An aspartate on a β-strand marks the site on this target, a G domain-containing protein from Chloroflexota. The strand offers hydrophobic side chains and backbone hydrogen bonds, with charged helices on either side. The binder is a nanobody, and each chain is numbered sequentially, without antibody numbering. All structures and binding effects described here are computed, and none is measured.

The target sequence is: MTVGVVGPCGAGKSTLVAGLKKHGIQGKHIAQEHSYVPYMWKRITNPDVLVYLAVSYPVSRIRRTLNWNENEYEEQLRRLEHAREHADLVLDTNPLNEQEVLDKVLEYLSANINPEKVK

The starting nanobody is: QVQLVESGGGLVQAGGSLRLSCAVSGRTSRVIDVGWFRQAPGKEREFVATIGLIGGTTLYADSVKGRFTISRDTAKNMVFLQMNSLKIEDTALYYCAVSVVLRAEPATRLEEYDYWGQGTQVTVSS

Here is the predicted structure of the unmutated complex.
């Protein structure tokens, strides 16, 4: 089972993937926010479960000390629209730290993933 | 993509009970929270109760705590609102709603809900 992780810069994608690996779950950081092909996540990776990490523009600046403007953030959201629409889970990360994000995703996977979906 | 149909409303005397039902259909695998809201004539729509389907956490408005119970039947994609000890002030159009975004707590604000039903009328008489 492969868990694909998408979201704008500052959403915590790489940290979540590292945490999933420590729990024996194959995660993949998909750089959909940098792609001009709306469905790249499906075409290139085609994960069994797609997780979208949502973050607001103000929070994204604080978490990564990102020097980017709101237009750049909005363009990333535009590139992510297809992935968000097709995501199995959309998680609001704004009030959550990295461990809490991991815990919410693990809870979702244990509660909602049918083992037969991966076959 | 998610459709909601409420039922179970009606006329009831103060102190009585009603059970509202919310049938959820469509893309139900995305449903994260199911909530009940109500709107009395001339007032804004207000939060009543919510249940998070991940973990089963329930939250209630202070005005209904101890009188209302939200519950679900996963097999039937149904959510219920058991309303006991009804008061005249509970008279309202009751809406079922769905949020598809997982948050720290189940959603309690109007803007957090993505899909809405048409509403079912509850009228409490003296």
């Amino acid at each position: 089972m492969t868990v694909g992780v998408v979201g704008p810069c500052g959403a915590g994608k790489s940290t979540l993937v590292a945490g999933l690996k420590k729990h024996g779950i194959q995660g993949k950081h998909i750089a959909q926010e940098h792609s001009y092909v709306p469905y790249m996540w499906k075409r290139i990776t085609n994960p069994d479960v797609l997780v979208y990490l949502a973050v607001s523009y103000p929070v994204s600046r604080i978490r990564r000390t990102l020097n980017w403007n709101e237009n750049e953030y909005e363009e990333q959201l535009r590139r992510l629209e297809h992935a968000r629409e097709h995501a199995d889970l959309v998680l609001d990360t704004n009030p959550l730290n990295e461990q809490e994000v991991l815990d919410k995703v693990l809870e979702y996977l244990s509660a909602n993933i049918n083992p037969e979906k991966v076959k | 993509q998610v459709q909601l149909v409420e039922s179970g409303g009606g006329l009831v005397q103060a102190g009585g009970s009603l059970r509202l039902s919310c049938a959820v259909s469509g893309r139900t695998s995305r449903v994260i929270d199911v909530g009940w809201f109500r709107q009395a004539p001339g007032k804004e729509r207000e939060f009543v109760a919510t249940i998070g389907l991940i973990g089963g956490t329930t939250l209630y408005a202070d005005s209904v705590k101890g009188r209302f119970t939200i519950s679900r039947d996963t097999a039937k994609n149904m959510v219920f609102l058991q309303m006991n000890s009804l008061k005249i002030e509970d008279t309202a159009l009751y809406y079922c709603a769905v949020s598809v975004v997982l948050r720290a707590e189940p959603a309690t604000r109007l803007e957090e809900y993505d899909y809405w039903g048409q509403g079912t009328q509850v009228t409490v008489s003296s």

At the start, the binder's CDR3 lies along the strand: V101 packs against target V90 and D92, while L102 pairs its backbone with theirs. Binder R30 and I54 reach the flanking helices. Each round is compared with the reference, the best design so far.

The first round makes L102I in CDR3, where leucine packs against target L89, L91 and K104. The modelled interface deteriorates. Isoleucine keeps those contacts and the backbone pairing and adds target Y108, so contacts alone do not explain the loss; branching near the backbone may fit less comfortably.

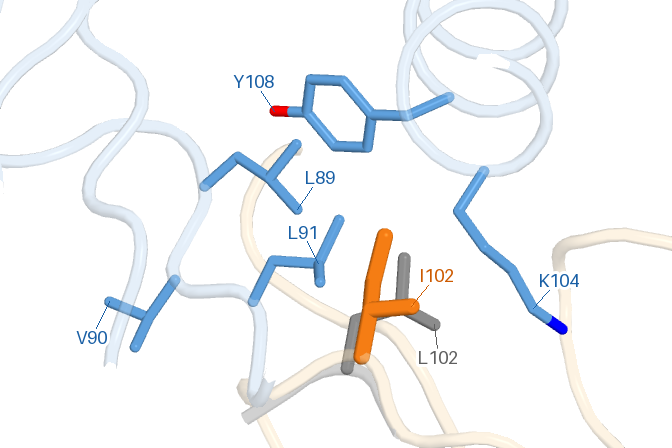
L102I beside target L89, L91 and Y108, with the old side chain gray, the new one orange and target residues blue. Each close-up shows one of several predicted models, with close polar atoms joined by dashes; the discussion ignores those that don't recur across predictions.

R30Y replaces a CDR1 arginine that hydrogen-bonds to the backbone of target E85. The predicted loss is large. The model cannot place the binder reliably, perhaps because tyrosine cannot reproduce arginine's flexible reach to backbone carbonyls.

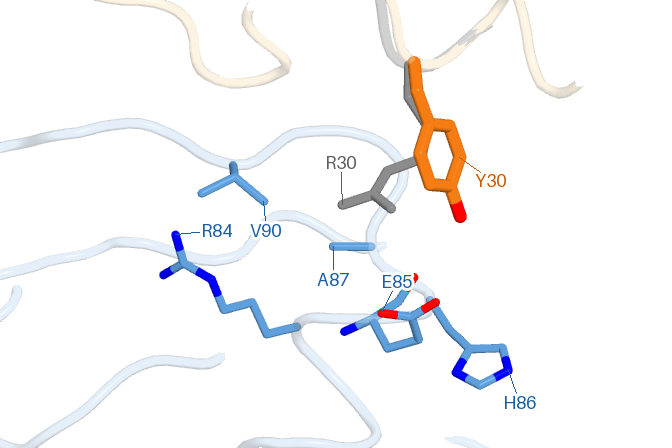
R30Y overlaid on the reference pose, near target R84, E85 and A87.

R103D reverses the charge of a CDR3 residue whose backbone hydrogen-bonds to target K104. This variant is far less likely to bind, by the model. No dependable pose emerges, and repulsion from nearby target D92 is a plausible contributor.

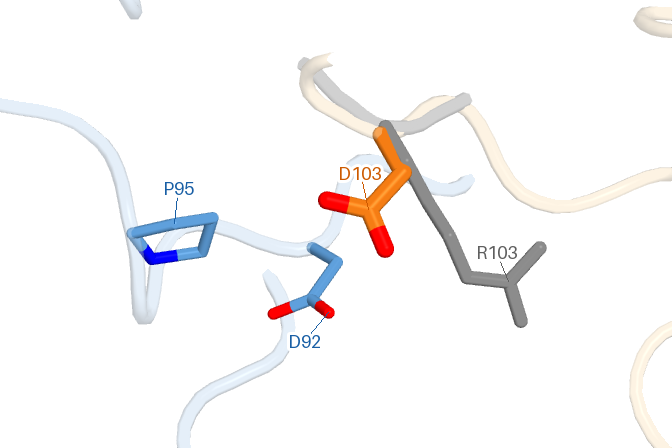
R103D with target D92 and P95.

G55N+V101I+L102G alters a CDR2 glycine grazing target E107 and both residues lying along the strand. The modelled interface deteriorates sharply. The pose becomes uncertain; removing the leucine side chain could be costly, but the replacements cannot be judged separately.

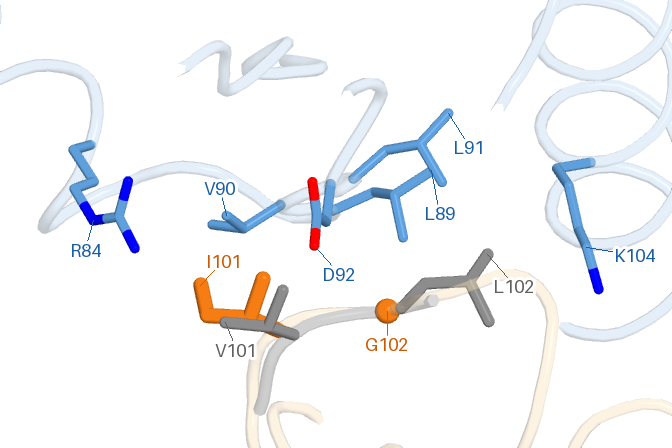
L102G and V101I overlaid on the reference pose, along target L89 to D92.

I32Q changes a CDR1 isoleucine that only brushes target L89. It is predicted to strengthen binding and becomes the reference. Glutamine lightly touches target L89 and Y108, too little to explain the gain, though a polar group may suit this rim position.

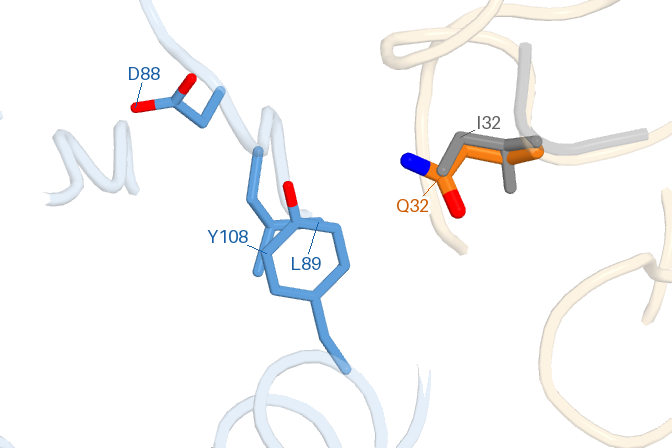
I32Q near target D88, L89 and Y108.

R103K keeps the positive charge at the position whose backbone bonds to target K104. A large predicted loss follows. With no reliable pose for lysine either, charge alone seems insufficient, and arginine's broad, flat end may matter.

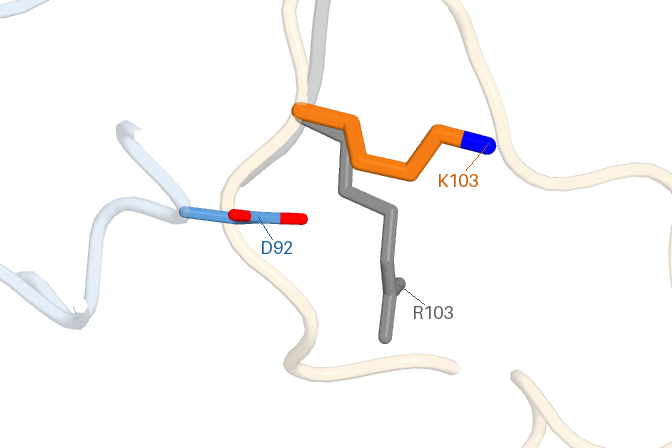
R103K overlaid on the reference pose, beside target D92.

G55K adds a side chain where glycine grazes target E107. The modelled interface improves, and the replacement is carried forward. Lysine also makes only glancing contact with that glutamate, leaving the cause unclear; replacing a flexible glycine might steady CDR2.

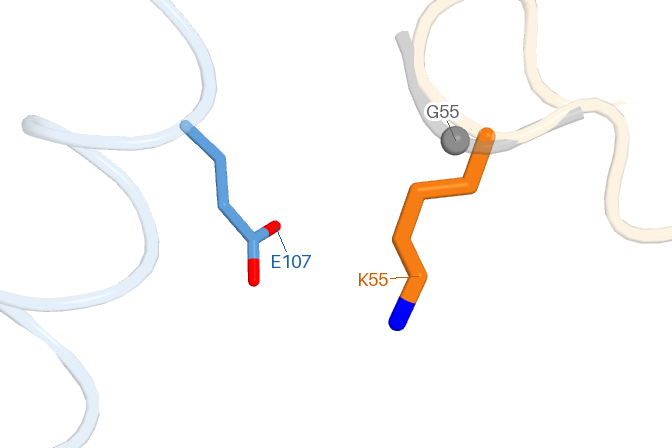
G55K beside target E107.

The next round combines I54L+R103Y+E112Q. In the reference, I54 packs against target Y108, R103 packs and forms a salt bridge with target D92 while its backbone bonds to K104, and binder E112 has no lasting contact. The combination is more likely to bind, by the model, and becomes the reference.

L54 now rests on target E107, where binder K55 gains packing and a salt bridge. Y103 retains only the packing on target D92, Q112 stays clear, and L102 loses touch with target K104. Closer CDR2 contact may contribute, but no single replacement can take the credit.

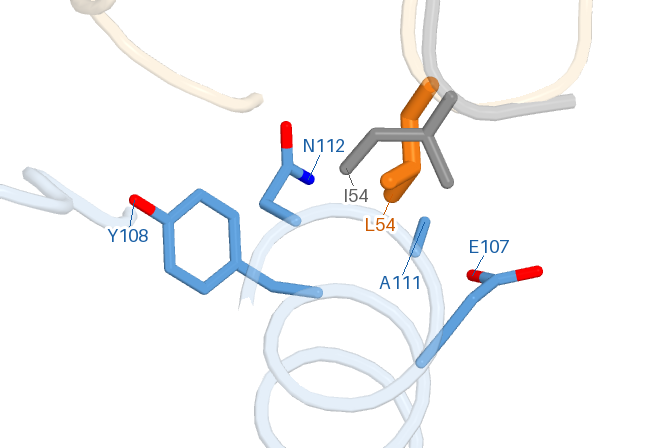
I54L among target E107, Y108, A111 and N112.

A104Y enlarges a CDR3 alanine whose backbone hydrogen-bonds to target K104. It is predicted to weaken binding. Tyrosine reaches target L96 but gives up the hydrogen bond, suggesting that its bulk displaces the loop.

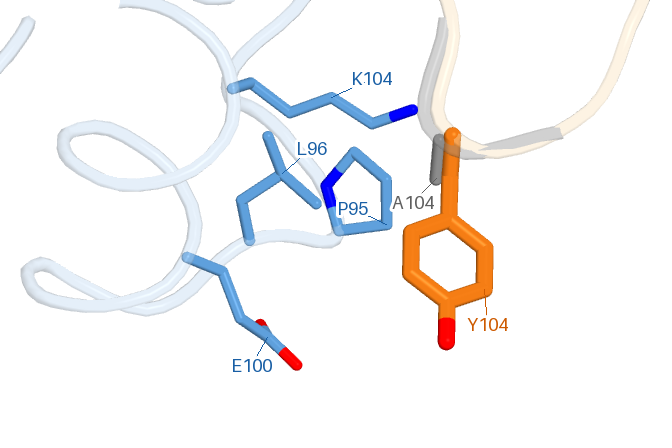
A104Y near target L96 and K104.

L54P replaces the CDR2 leucine resting on target E107. The result is a predicted loss. Proline makes no lasting contact, and binder K55 loses its packing on E107 and approaches the like charge of target K104. Binder A104 loses its hydrogen bond, although Q1 gains one to target E85. Proline probably reshapes CDR2.

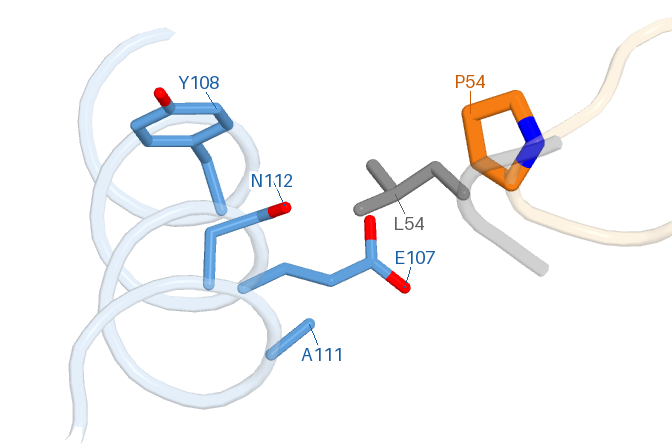
L54P near target E107 and Y108.

L102I is now made in the current reference, where leucine packs against target L89 and L91 and pairs with the strand. The modelled interface deteriorates greatly. Isoleucine again keeps these contacts and adds target Y108, while binder K55 stops packing on target E107. The repeated result suggests that shape matters here beyond hydrophobicity.

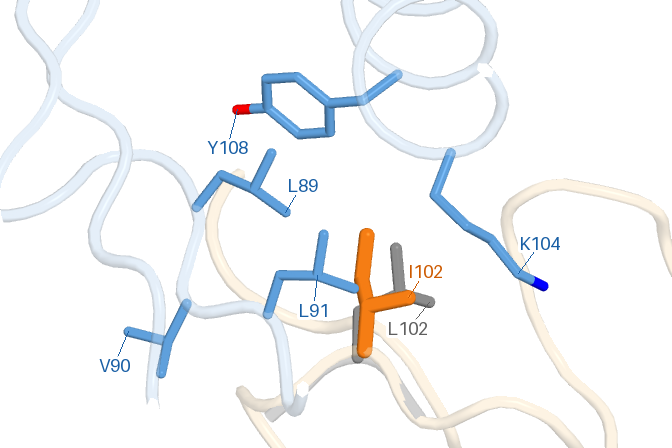
L102I against target L89, L91 and Y108.

Y103L exchanges the ring lying on target D92 for an aliphatic side chain. The variant is less likely to bind, by the model. Leucine still packs there and L102 regains target K104, but K55 loses both packing and salt bridge with target E107. The ring may help orient the whole binder.

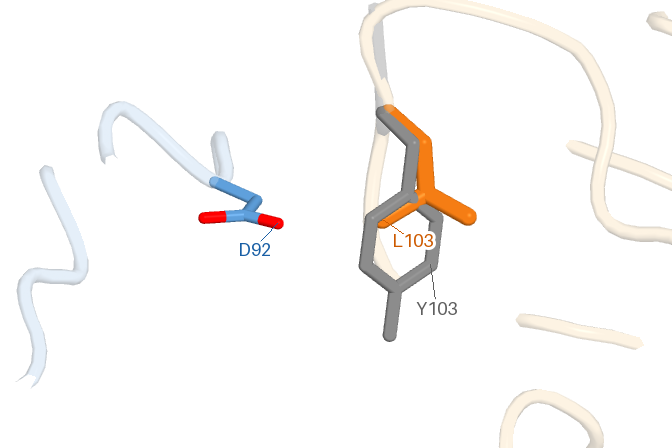
Y103L beside target D92.

R30S+L54R+L102M involves all the CDRs. R30 by now bonds to the backbone of target R84 and A87, L54 rests on target E107, and L102 on L89 and L91. The predicted loss is large. The pose shifts: serine loses contact, R54 moves to target Y108, and methionine keeps the strand contacts and adds K104. Binder K55's packing and A104's hydrogen bond disappear, with no single cause isolated.

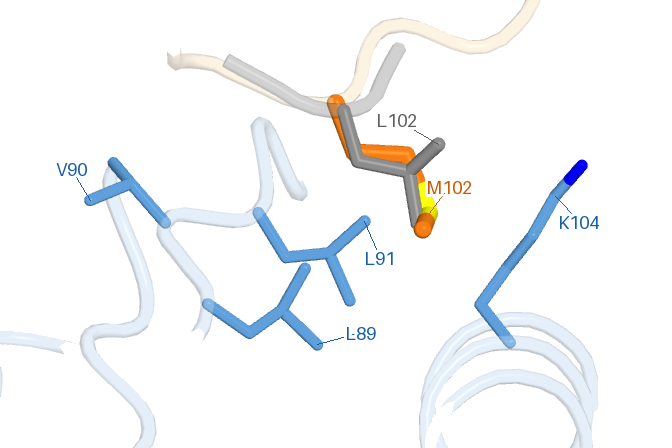
L102M with target L89, V90, L91 and K104.

L54V+V101A+Y103W shrinks the side chains on target E107 and V90 and enlarges the ring on D92. Together they are predicted to weaken binding greatly. No trustworthy pose results, and either lost packing or crowding by tryptophan could be responsible.

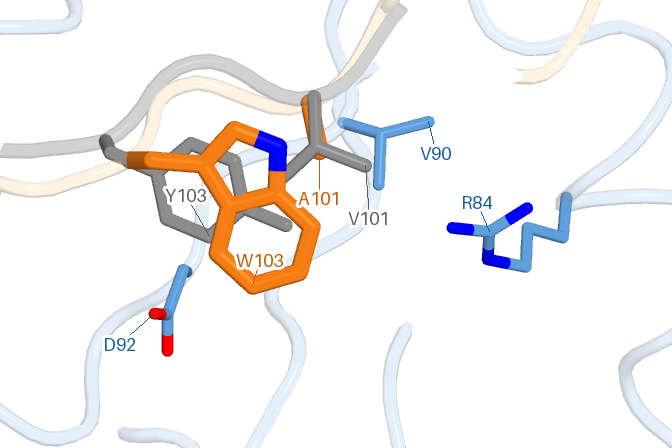
V101A and Y103W near target R84, V90 and D92.

K55L removes the lysine that packs against target E107 and forms a salt bridge with it. Predicted binding is essentially unchanged, and the reference keeps lysine. Leucine only skims the glutamate, so this salt bridge appears to add little, as is common for exposed ion pairs.

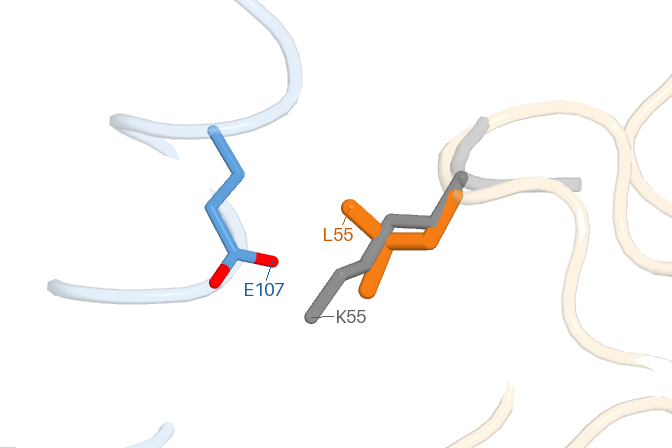
K55L beside target E107.

R27K+L54F+A104Y changes a CDR1 arginine bonded to the backbone of target E85, the leucine on E107 and the alanine bonded to K104. The modelled interface deteriorates markedly. K27 loses contact, F54 packs on target E107 and A111, Y104 again trades its hydrogen bond for target L96, and binder K55 loses its packing. A104Y is unfavorable alone, so the others' share is uncertain.

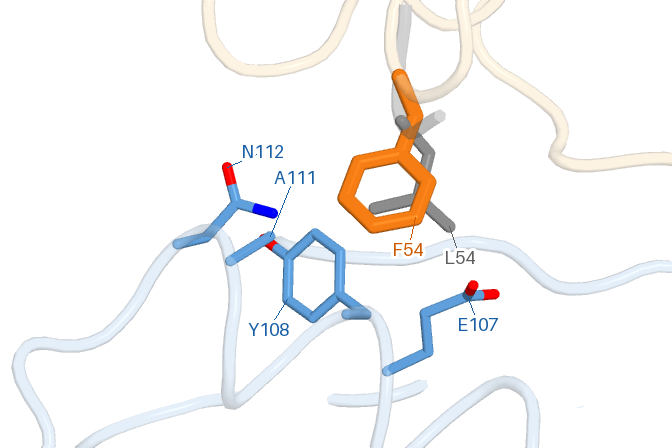
L54F among target E107, Y108 and A111.

Y103V puts a small, branched side chain in place of the ring on target D92. This design is much less likely to bind, by the model. Valine still touches the aspartate, but neighboring A104 loses its bond to target K104, suggesting a disturbed CDR3 backbone.

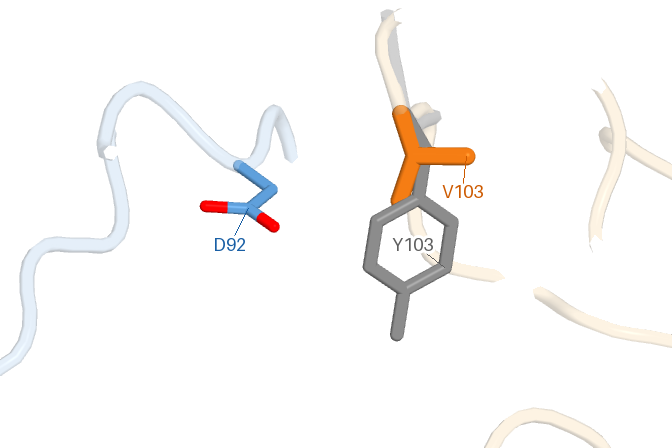
Y103V beside target D92.

L54G+V101I+Y103I removes the leucine side chain from target E107 and changes the residues packing on V90 and D92. A large predicted loss results. Both isoleucines keep their contacts, but the pose shifts and CDR2 lets go of E107. Binder R27 trades target E85 for a salt bridge with D88, while binder D114 and Y115 reach target R84 and E85. These new polar contacts evidently fail to compensate.

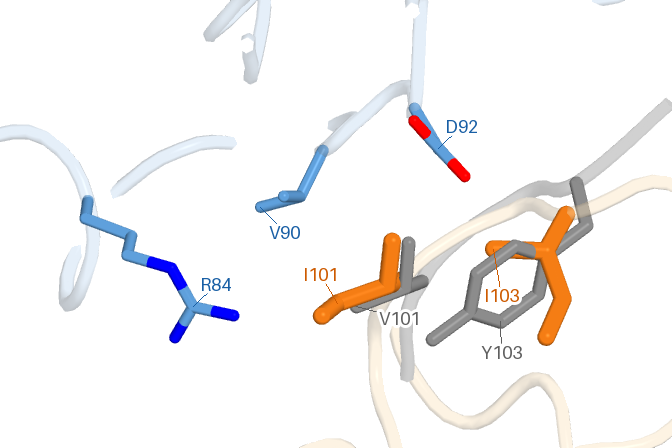
V101I and Y103I near target R84, V90 and D92.

The best design overall carries I32Q+I54L+G55K+R103Y+E112Q. It is far more likely to bind than the start, by the model, and its interface is predicted with confidence.

Its sequence is: QVQLVESGGGLVQAGGSLRLSCAVSGRTSRVQDVGWFRQAPGKEREFVATIGLLKGTTLYADSVKGRFTISRDTAKNMVFLQMNSLKIEDTALYYCAVSVVLYAEPATRLEQYDYWGQGTQVTVSS

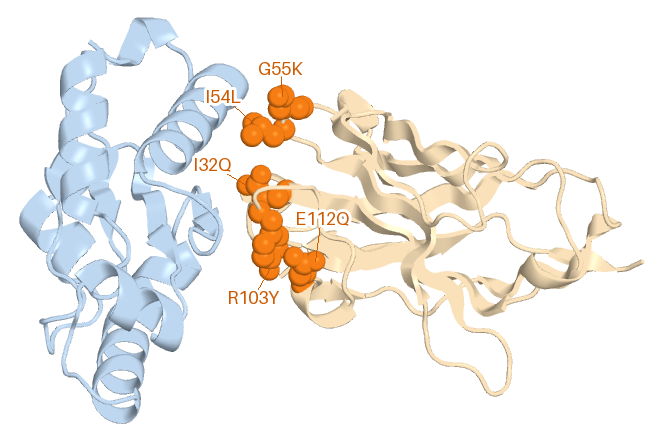
The final complex, with the target pale blue, the binder pale orange and side chains that differ from the start as orange spheres.

The predictions favor a binder that pairs its CDR3 backbone with target V90 and D92 and sets leucine at 102 against target L89 and L91. Valine at binder 101 is the safest choice, though never varied alone. Binder 103 does best with tyrosine over target D92, with arginine also workable, and a small residue at 104 preserves the backbone bond to target K104.

Around that core, the model favors arginine at binder 30, and tentatively at 27, reaching the backbone of target R84, E85 and A87. It also favors glutamine at binder 32, leucine at 54 against target E107, and lysine or leucine at 55. The replacements to avoid, by these predictions, are isoleucine at binder 102, aspartate, lysine, leucine or valine at 103, tyrosine at 30 or 104, and proline at 54.